The target's very first residue, a methionine, lies where the starting antibody's heavy and light variable domains (VH and VL) can both reach it. The target is a cyanophage baseplate Pam3 plug gp18 domain-containing protein from Pseudomonadota. The structures and binding effects described here, however plausible, are computed and have not been measured.

Target sequence: MQIIPLRPVPSQTVMATLADQLAQIDVYQKAYGLHLDLYVSNVLLLAGALCQDRNLIVRSRYIGFVGDLCFVDTQGTDDPTYEGLGIRFGLAYIEAGELANSQIS

Starting antibody Fv: VH: QITLKESGPTLVKPTQTLTLTCSFSGFSLSTAGVRVGWIRQPPGKALEWLALIDRKDKKSHTTSLKTRLTISKDTSKNQVVLTMTNMDPVDTATYYCARLYNQPGSFFPEVDIWGQGTTVTVSS VL: ELVLTQPPSVSAAPGQKVTISCSGSSSNTVLNKVSWYQQLPGTAPKLLIYDNNQRPSGIPDRFSGSKSGTSATLGITGLQTGDEADYYCGTDIIIKNAWVFGGGTELTVL

Predicted structure:
Amino acid sequence: MQIIPLRPVPSQTVMATLADQLAQIDVYQKAYGLHLDLYVSNVLLLAGALCQDRNLIVRSRYIGFVGDLCFVDTQGTDDPTYEGLGIRFGLAYIEAGELANSQIS
Amino acid sequence: QITLKESGPTLVKPTQTLTLTCSFSGFSLSTAGVRVGWIRQPPGKALEWLALIDRKDKKSHTTSLKTRLTISKDTSKNQVVLTMTNMDPVDTATYYCARLYNQPGSFFPEVDIWGQGTTVTVSS
Amino acid sequence: ELVLTQPPSVSAAPGQKVTISCSGSSSNTVLNKVSWYQQLPGTAPKLLIYDNNQRPSGIPDRFSGSKSGTSATLGITGLQTGDEADYYCGTDIIIKNAWVFGGGTELTVL
Repeated sequence: MQIIPLRPVPSQTVMATLADQLAQIDVYQKAYGLHLDLYVSNVLLLAGALCQDRNLIVRSRYIGFVGDLCFVDTQGTDDPTYEGLGIRFGLAYIEAGELANSQIS
Repeated sequence: QITLKESGPTLVKPTQTLTLTCSFSGFSLSTAGVRVGWIRQPPGKALEWLALIDRKDKKSHTTSLKTRLTISKDTSKNQVVLTMTNMDPVDTATYYCARLYNQPGSFFPEVDIWGQGTTVTVSS
Repeated sequence: ELVLTQPPSVSAAPGQKVTISCSGSSSNTVLNKVSWYQQLPGTAPKLLIYDNNQRPSGIPDRFSGSKSGTSATLGITGLQTGDEADYYCGTDIIIKNAWVFGGGTELTVL
């Protein structure tokens, strides 16, 4: 698992190399919750995903993203809001080997 | 000073329901990042995690015992209660109450404070 | 489901070094952050190492932890007879809001 550093701002873009995948991650706050867009090698794979505590974001069977993303509330089980990003709420990259551990949710 | 103490019967007959109470002091379940749970250890055997509960009443239970376990809390009394139905002699163990907490600067929790344990024997 | 495997027992003489391994259910299992617990005879377990390699206050630096992607290791140097105990690894299963312990390792100091 790799923690992707975020800042507590309403909208941001971060670049990360995740299992040799060059990812662009857009994280932005809307009235209904925090949302995420994912690009790999400049190709949009996922747009407008709702970010929830300990809930897999990509969940792809056919998108071709190796691994997955989820937010973790280090202080409970609340869904992330922008004020707590990088402090209370962490964005985690979950490696493919770790996903096998999670199949009994 | 943080403490947890287990209380309940020490002898239970097969098929009966076990109810254990964890009373704790020095912290509150209303505190963010705090969870309380139960772990057991049969004589001469390994630790086995049983159940957890957090401040928002979110619960989790070990898969093998999920249908037999109930965990509940009383935040005002600083208590967490475990109920285990249909007890069998193989359930003879020391039962520990424990706190799960995120250490400073960690995104991952650990079991940091343990009670002394209470030994429950299941016998006719 | 995740199963953590430890050797059932290890032994060494006073003053020597030992290591205790903790590995996932398969060779491809990637572990998250690992904690280690010491259980002295007749006592409750206590936290020894958290976050793979961090020591709580009061734990001497002869106890160390490390992790590679598929396994974790507890190291104990300068062995003392008082280190004779059972040692457990543990990890959080973040997605399931759940916990798992290893099978435990009995350390004998001869």

Numbering is sequential along each chain. Antibody residues carry VH or VL, and all others belong to the target.

## Candidate 1

Is VL p.Thr29Ser predicted to hold the target more firmly than the starting design does? No, about as firmly. Threonine grazes Asn101, and serine also brushes Gly97 and Ile104. New VH contacts with Thr74, Thr77 and Asp78 bring no net benefit, so the starting design remains the current lead.

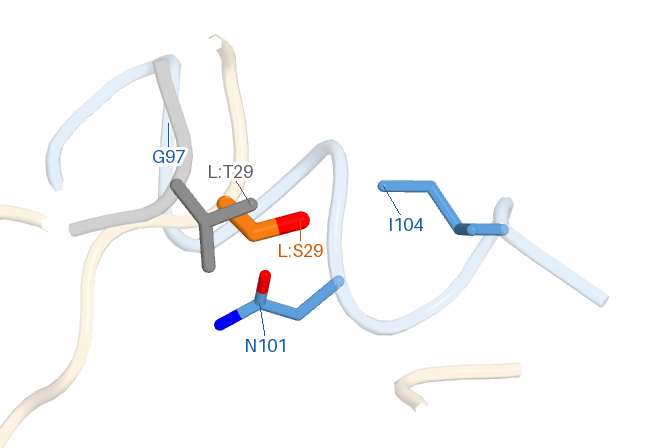
VL p.Thr29Ser is shown with the old side chain gray, the new one orange, and target Gly97, Asn101 and Ile104 blue. In every panel, a dashed line is a polar contact in that particular model; the text goes by what most predictions agree on, which may be fewer bonds.

## Candidate 2

How does VH p.Pro104Lys + VL p.Thr29Ser + VL p.Asn32Asp + VL p.Lys96Arg stack up against the current lead on predicted binding? It comes out ahead, and all four mutations carry forward.

VL Ser29 now hydrogen-bonds to Asn101. VL Asp32 keeps the packing on Met1 and adds a hydrogen bond to its backbone, despite nearby negative Glu98. VL Arg96 lies against Ser102 and Ile104, whereas lysine touches Ser105. VH position 104 has no steady contact either way, and VL Ile93 gains one with Ser102. No single mutation can take the credit.

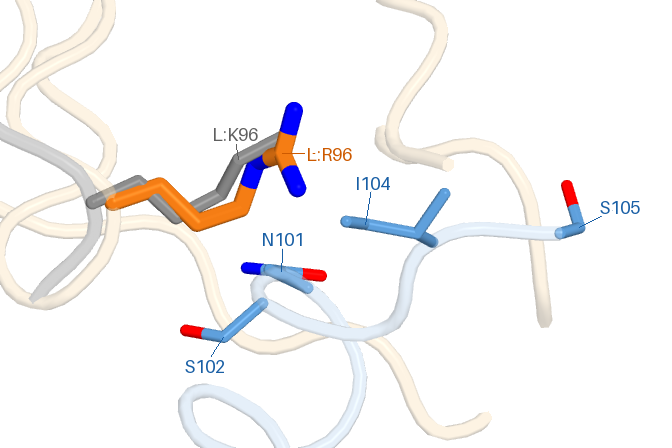
VL p.Lys96Arg is shown with target Asn101, Ser102, Ile104 and Ser105.

## Candidate 3

Does VH p.Asn102Gln reduce predicted affinity? No, it seems steady, and the current lead stays. Both amides only skim Thr74, so the extra length finds no new partner. VL Asp32 stops packing against Met1.

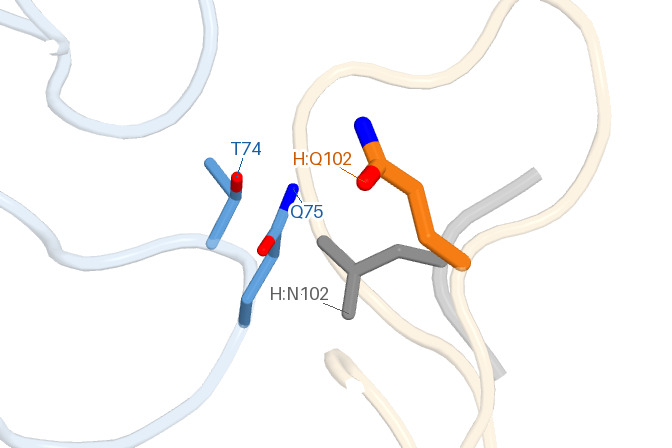
VH p.Asn102Gln is shown with target Thr74 and Gln75.

## Candidate 4

Should VH p.Arg55Asn be considered a downgrade? No, it is predicted to be a lateral move, and is not kept. Asparagine brushes Gln75 and removes a positive charge near Arg88, which suggests that this repulsion costs little.

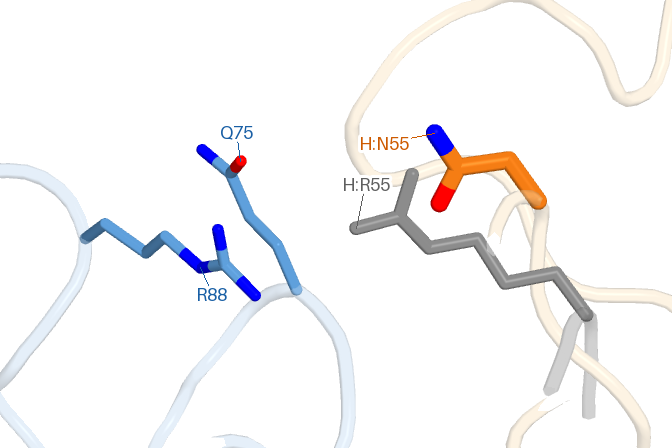
VH p.Arg55Asn is shown with target Gln75 and Arg88.

## Candidate 5

Does VL p.Val30Asn leave the target more firmly bound? No, less firmly in the prediction, so valine stays. Valine rests against Gly97 and Glu98 while its backbone hydrogen-bonds to Gly97 and Asn101. Asparagine trades all this for a hydrogen bond to Glu95, and VL packing on Met1 and Ser102 thins. Valine probably seats its loop against the target's helix.

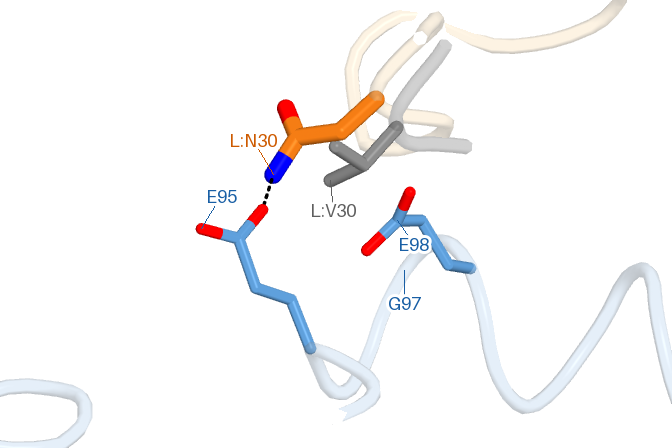
VL p.Val30Asn is shown with target Glu95, Gly97 and Glu98.

## Candidate 6

Where does VL p.Asp92Glu stand against the current lead on modelled binding? Ahead, and it takes over. Aspartate has no steady target contact, whereas glutamate forms a salt bridge with Arg54. The extra methylene probably brings the negative charge within reach, outweighing the lost packing of VL Asp32 on Met1.

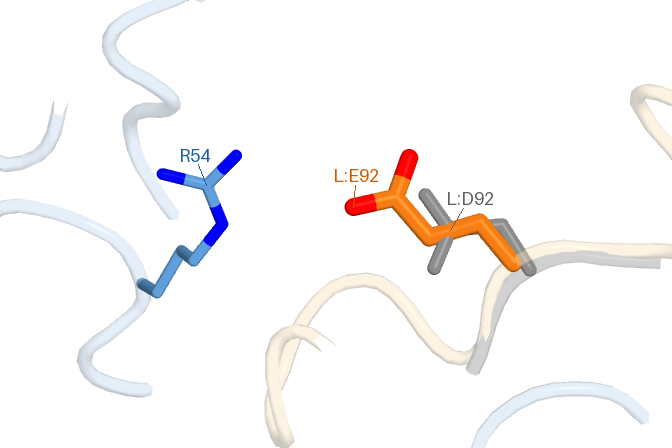
VL p.Asp92Glu is shown with target Arg54.

## Candidate 7

Does VH p.Ser60Thr + VH p.Phe107Ile + VH p.Phe108Asn + VL p.Val30Gly lower affinity? Yes, predicted affinity falls sharply, and the set is dropped.

In the current lead, VH Phe107 covers Thr74, Ile87, Phe89 and Gly90, and VH Phe108 covers Met1, Ile3, Val72 and Thr74. VL Val30 meets the helix, while VH Ser60 has no steady contact. The candidate cannot be placed reliably on the target. Lost nonpolar packing is a plausible cause, but the blame cannot be divided.

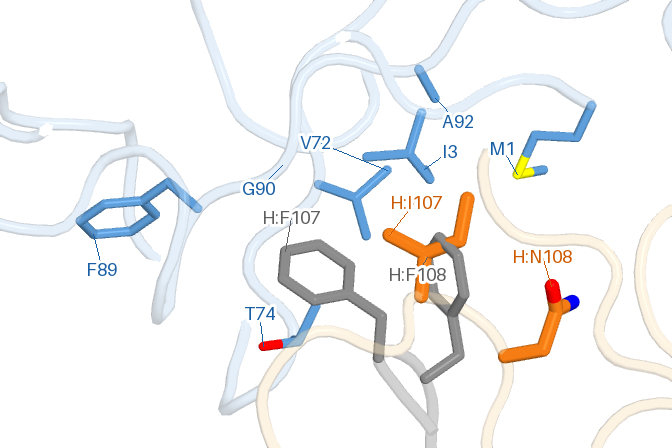
VH p.Phe107Ile + VH p.Phe108Asn is laid onto the earlier pose, with target Met1, Ile3, Val72, Thr74 and Phe89.

## Candidate 8

Is VH p.Phe108Leu a step down? No, the prediction makes it a step sideways, and phenylalanine stays. Leucine keeps Met1 but gives up Ile3, Val72 and Thr74. Among other shifts, VH Phe107 picks up Val72, perhaps compensating.

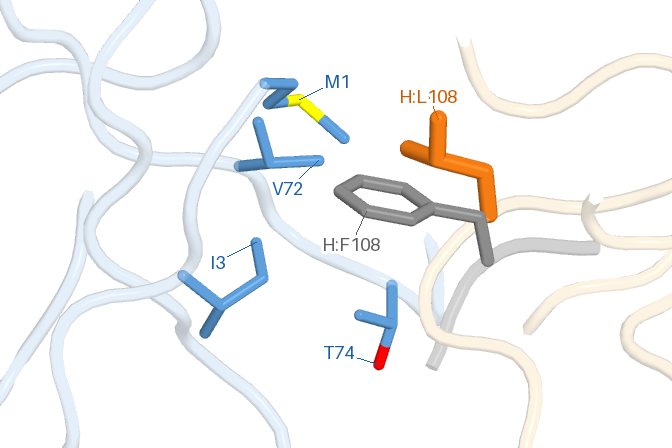
VH p.Phe108Leu is shown with target Met1, Ile3, Val72 and Thr74.

## Candidate 9

Does VL p.Ile93Arg tighten the hold on the target? No, the expected hold is far weaker, and the mutation is discarded. Isoleucine sits against Ser102, while arginine yields no dependable bound arrangement. A long, charged side chain may not fit there.

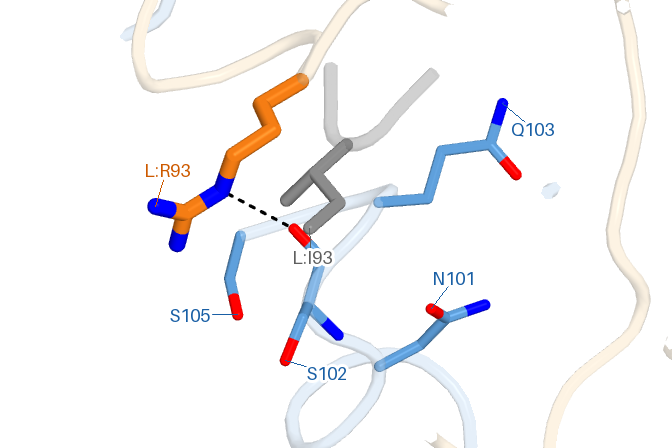
VL p.Ile93Arg is shown with target Asn101, Ser102, Gln103 and Ser105.

## Candidate 10

How does VH p.Asn102Arg compare on predicted binding? It is roughly level with the current lead, which stays. Arginine grazes Ile87 as well as Thr74 but forms no salt bridge. Elsewhere, VH Ala32 gains packing on Gln75 as VH Phe108 loses Thr74.

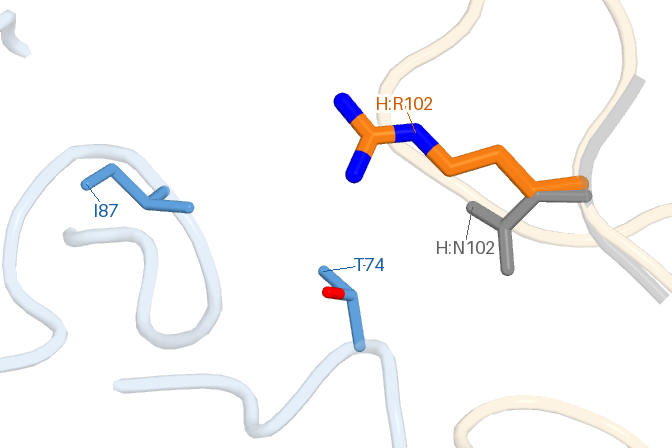
VH p.Asn102Arg is shown with target Thr74 and Ile87.

## Candidate 11

Does VH p.Phe108Ala reduce affinity? No, computed affinity rises, making this the current lead. Alanine keeps none of the ring's contacts with Met1, Ile3, Val72 and Thr74, and other VH packing on Asp78 and Phe89 goes too. However, VH Ala32 and VH Lys104 now press against Gln75, and the backbone of VH Asn102 hydrogen-bonds to it. Removing bulk may let the loops settle around Gln75, something leucine may be too large to allow.

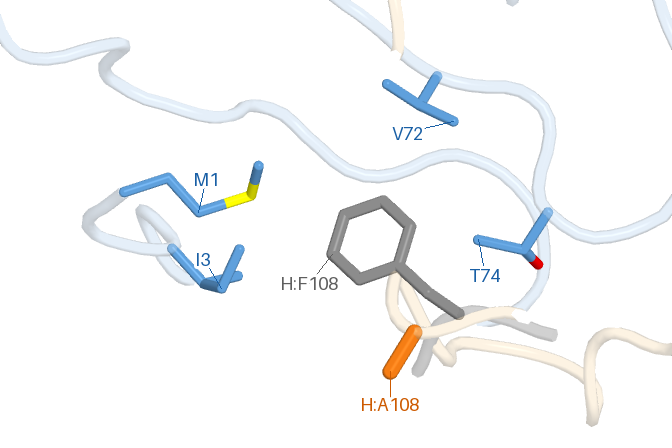
VH p.Phe108Ala is shown with target Met1, Ile3, Val72 and Thr74.

## Candidate 12

Does VH p.Ala108Asn count as a downgrade? Yes, a severe one is predicted, so alanine stays. Alanine has no steady contact and the candidate has no trustworthy placement, so contacts cannot explain this. Since phenylalanine, leucine and alanine are all tolerated, polarity is a likelier problem than size.

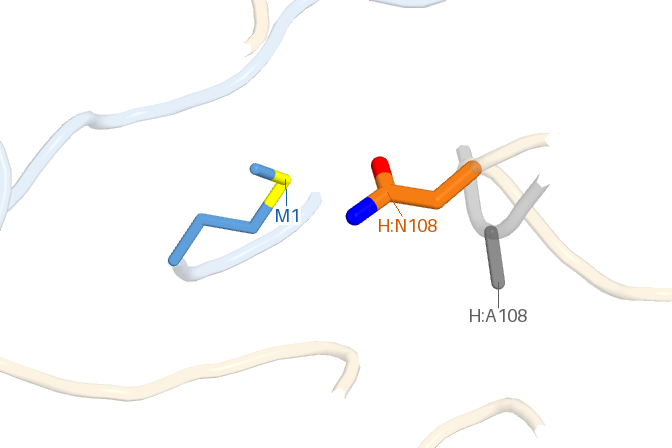
VH p.Ala108Asn is laid onto the earlier pose, with target Met1.

## Candidate 13

Is the target held more firmly with VL p.Lys33Leu? No, less firmly in the model, and lysine is retained. Both side chains touch Met1, and VL Asp32 regains packing there. But VH Phe107 loses Met1, and backbone hydrogen bonds from VH Asn102 to Gln75 and VL Glu1 to Gln103 disappear, suggesting an indirect cost.

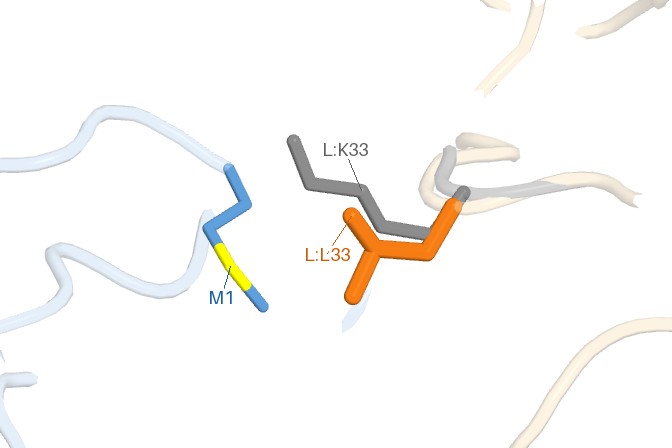
VL p.Lys33Leu is shown with target Met1.

## Candidate 14

How does VL p.Ile94Val measure up on predicted binding? It falls behind the current lead and is set aside. Valine keeps Met1 and Arg54, even adding Val72 and a backbone hydrogen bond to Arg54. Yet VH Asn102 loses its bond to Gln75, and VH Lys104 leaves Gln75 and Ile87. Those losses appear to outweigh the local gains.

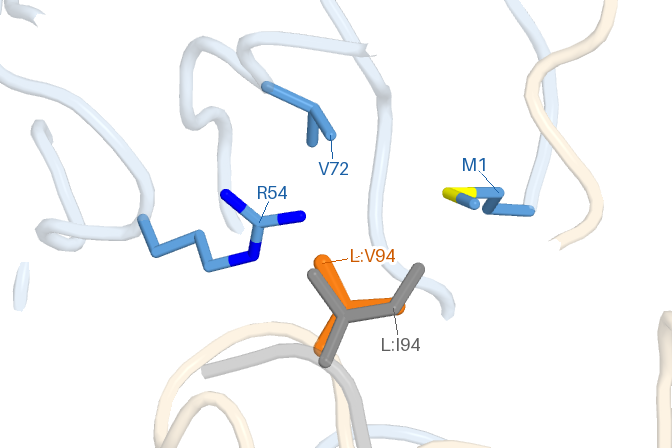
VL p.Ile94Val is shown with target Met1, Arg54 and Val72.

## Candidate 15

Does VH p.Tyr101Glu + VH p.Asn102Gln + VH p.Phe107Ile + VL p.Ile93Val weaken affinity? Yes, predicted affinity drops greatly, and none is kept.

VH Ile107 retains Met1, Ile3 and Thr74 but lacks the ring's reach to Val72, Gly90 and Ala92. VH Gln102 swaps the backbone bond to Gln75 for packing on Thr74. VL Val93 still meets Ser102, and VH position 101 still has no steady contact. VH Lys104 also loses Ile87, and VH Gly105 its bond to Thr74. The VH loop seems less well seated, though no mutation is isolated as the cause.

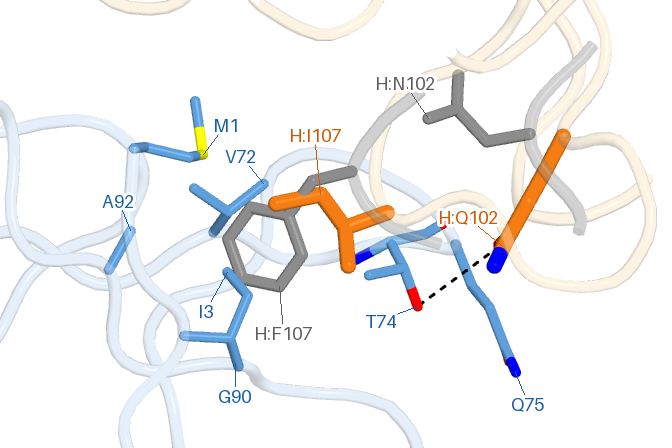
VH p.Phe107Ile + VH p.Asn102Gln is shown with target Met1, Ile3, Val72, Thr74, Gln75, Gly90 and Ala92.

## Candidate 16

Would VL p.Ile93Tyr be a downgrade? Yes, a large one by prediction, so isoleucine keeps its place against Ser102. As with arginine, no convincing complex emerges. The two replacements differ in chemistry but are both bigger, which points to limited room.

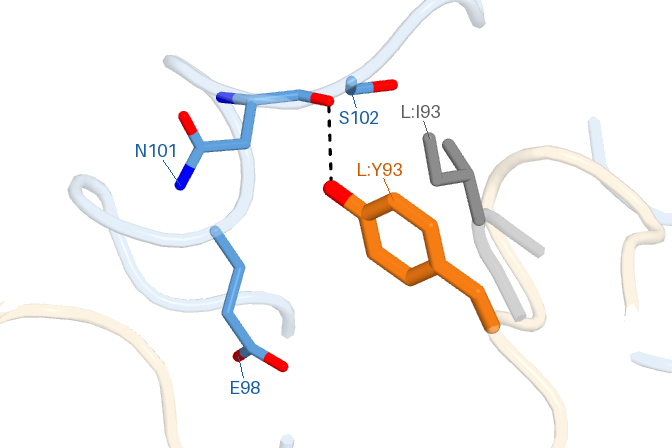
VL p.Ile93Tyr is shown with target Glu98, Asn101 and Ser102.

## Candidate 17

Does VH p.Glu110Arg give a firmer grip? Yes, binding is predicted to strengthen, and this becomes the current lead. Neither side chain steadily touches the target, but VH Asn102 gains a hydrogen bond to the backbone of Thr74. The charge reversal may act through loop shape or electrostatics, which the contacts cannot settle.

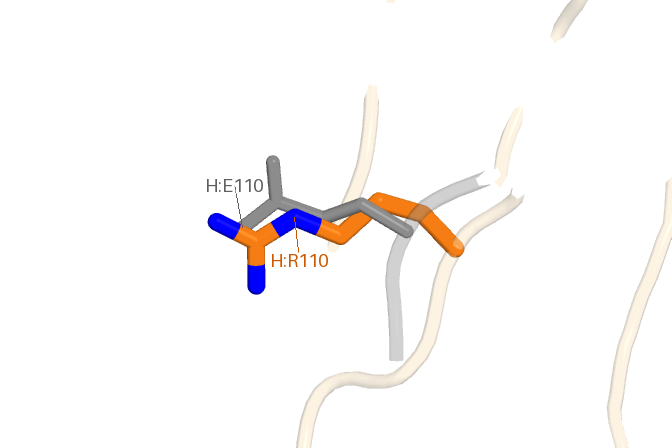
VH p.Glu110Arg is shown with no target residue close enough to draw.

## Candidate 18

How does VH p.Phe107Gln fare on computed binding? It lands far behind the current lead and is rejected. Phenylalanine lies against Met1 and Val72, whereas with glutamine the antibody's placement becomes uncertain. A polar amide is probably a poor match for that nonpolar surface.

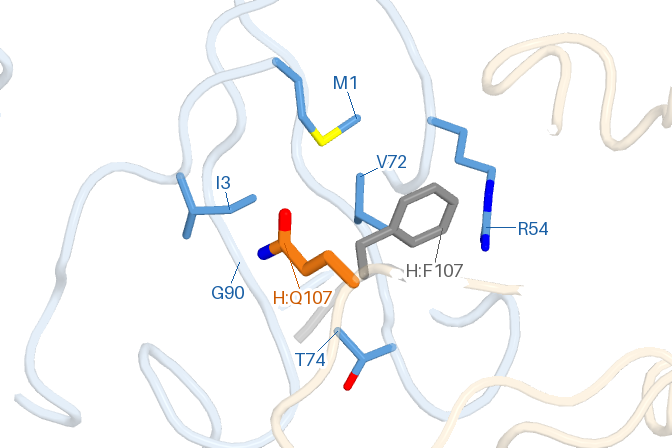
VH p.Phe107Gln is laid onto the earlier pose, with target Met1, Ile3, Arg54, Val72, Thr74 and Gly90.

## The resulting design

Candidate 17 is the best overall, with far better predicted binding than the start, although confidence in its interface is moderate. It carries VH p.Pro104Lys + p.Phe108Ala + p.Glu110Arg and VL p.Thr29Ser + p.Asn32Asp + p.Asp92Glu + p.Lys96Arg.

Final sequence: VH: QITLKESGPTLVKPTQTLTLTCSFSGFSLSTAGVRVGWIRQPPGKALEWLALIDRKDKKSHTTSLKTRLTISKDTSKNQVVLTMTNMDPVDTATYYCARLYNQKGSFAPRVDIWGQGTTVTVSS VL: ELVLTQPPSVSAAPGQKVTISCSGSSSNSVLDKVSWYQQLPGTAPKLLIYDNNQRPSGIPDRFSGSKSGTSATLGITGLQTGDEADYYCGTEIIIRNAWVFGGGTELTVL

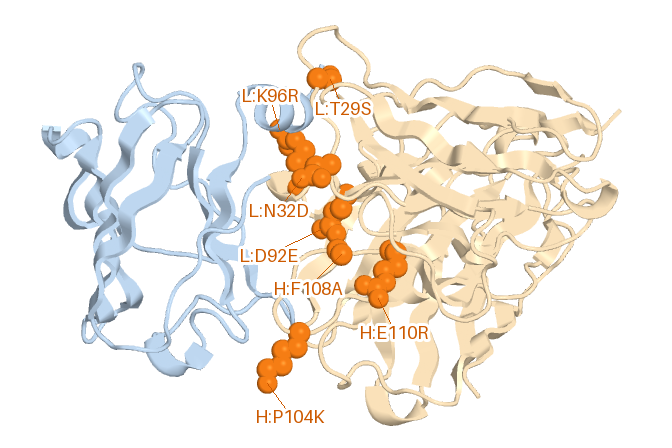
The whole final complex is shown with the target pale blue, the antibody pale orange, and side chains that differ from the start as orange spheres.

## What the target wants

The predictions favor nonpolar cover around Met1 and Val72, with an aromatic ring at VH 107 and isoleucine at VL 94. Along the target's helix, they favor compact, branched side chains: valine at VL 30 and isoleucine at VL 93. Arg54 suits an acid with glutamate's reach at VL 92, and lysine is preferred to leucine at VL 33.

They also favor VH loops that gather around Thr74, Gln75 and Ile87, an arrangement that accompanies small, nonpolar alanine at VH 108 and arginine at VH 110, although neither steadily touches the target. They argue against polar amides at VH 107, VH 108 and VL 30, against larger side chains at VL 93, and against local gains that cost the contacts with Gln75.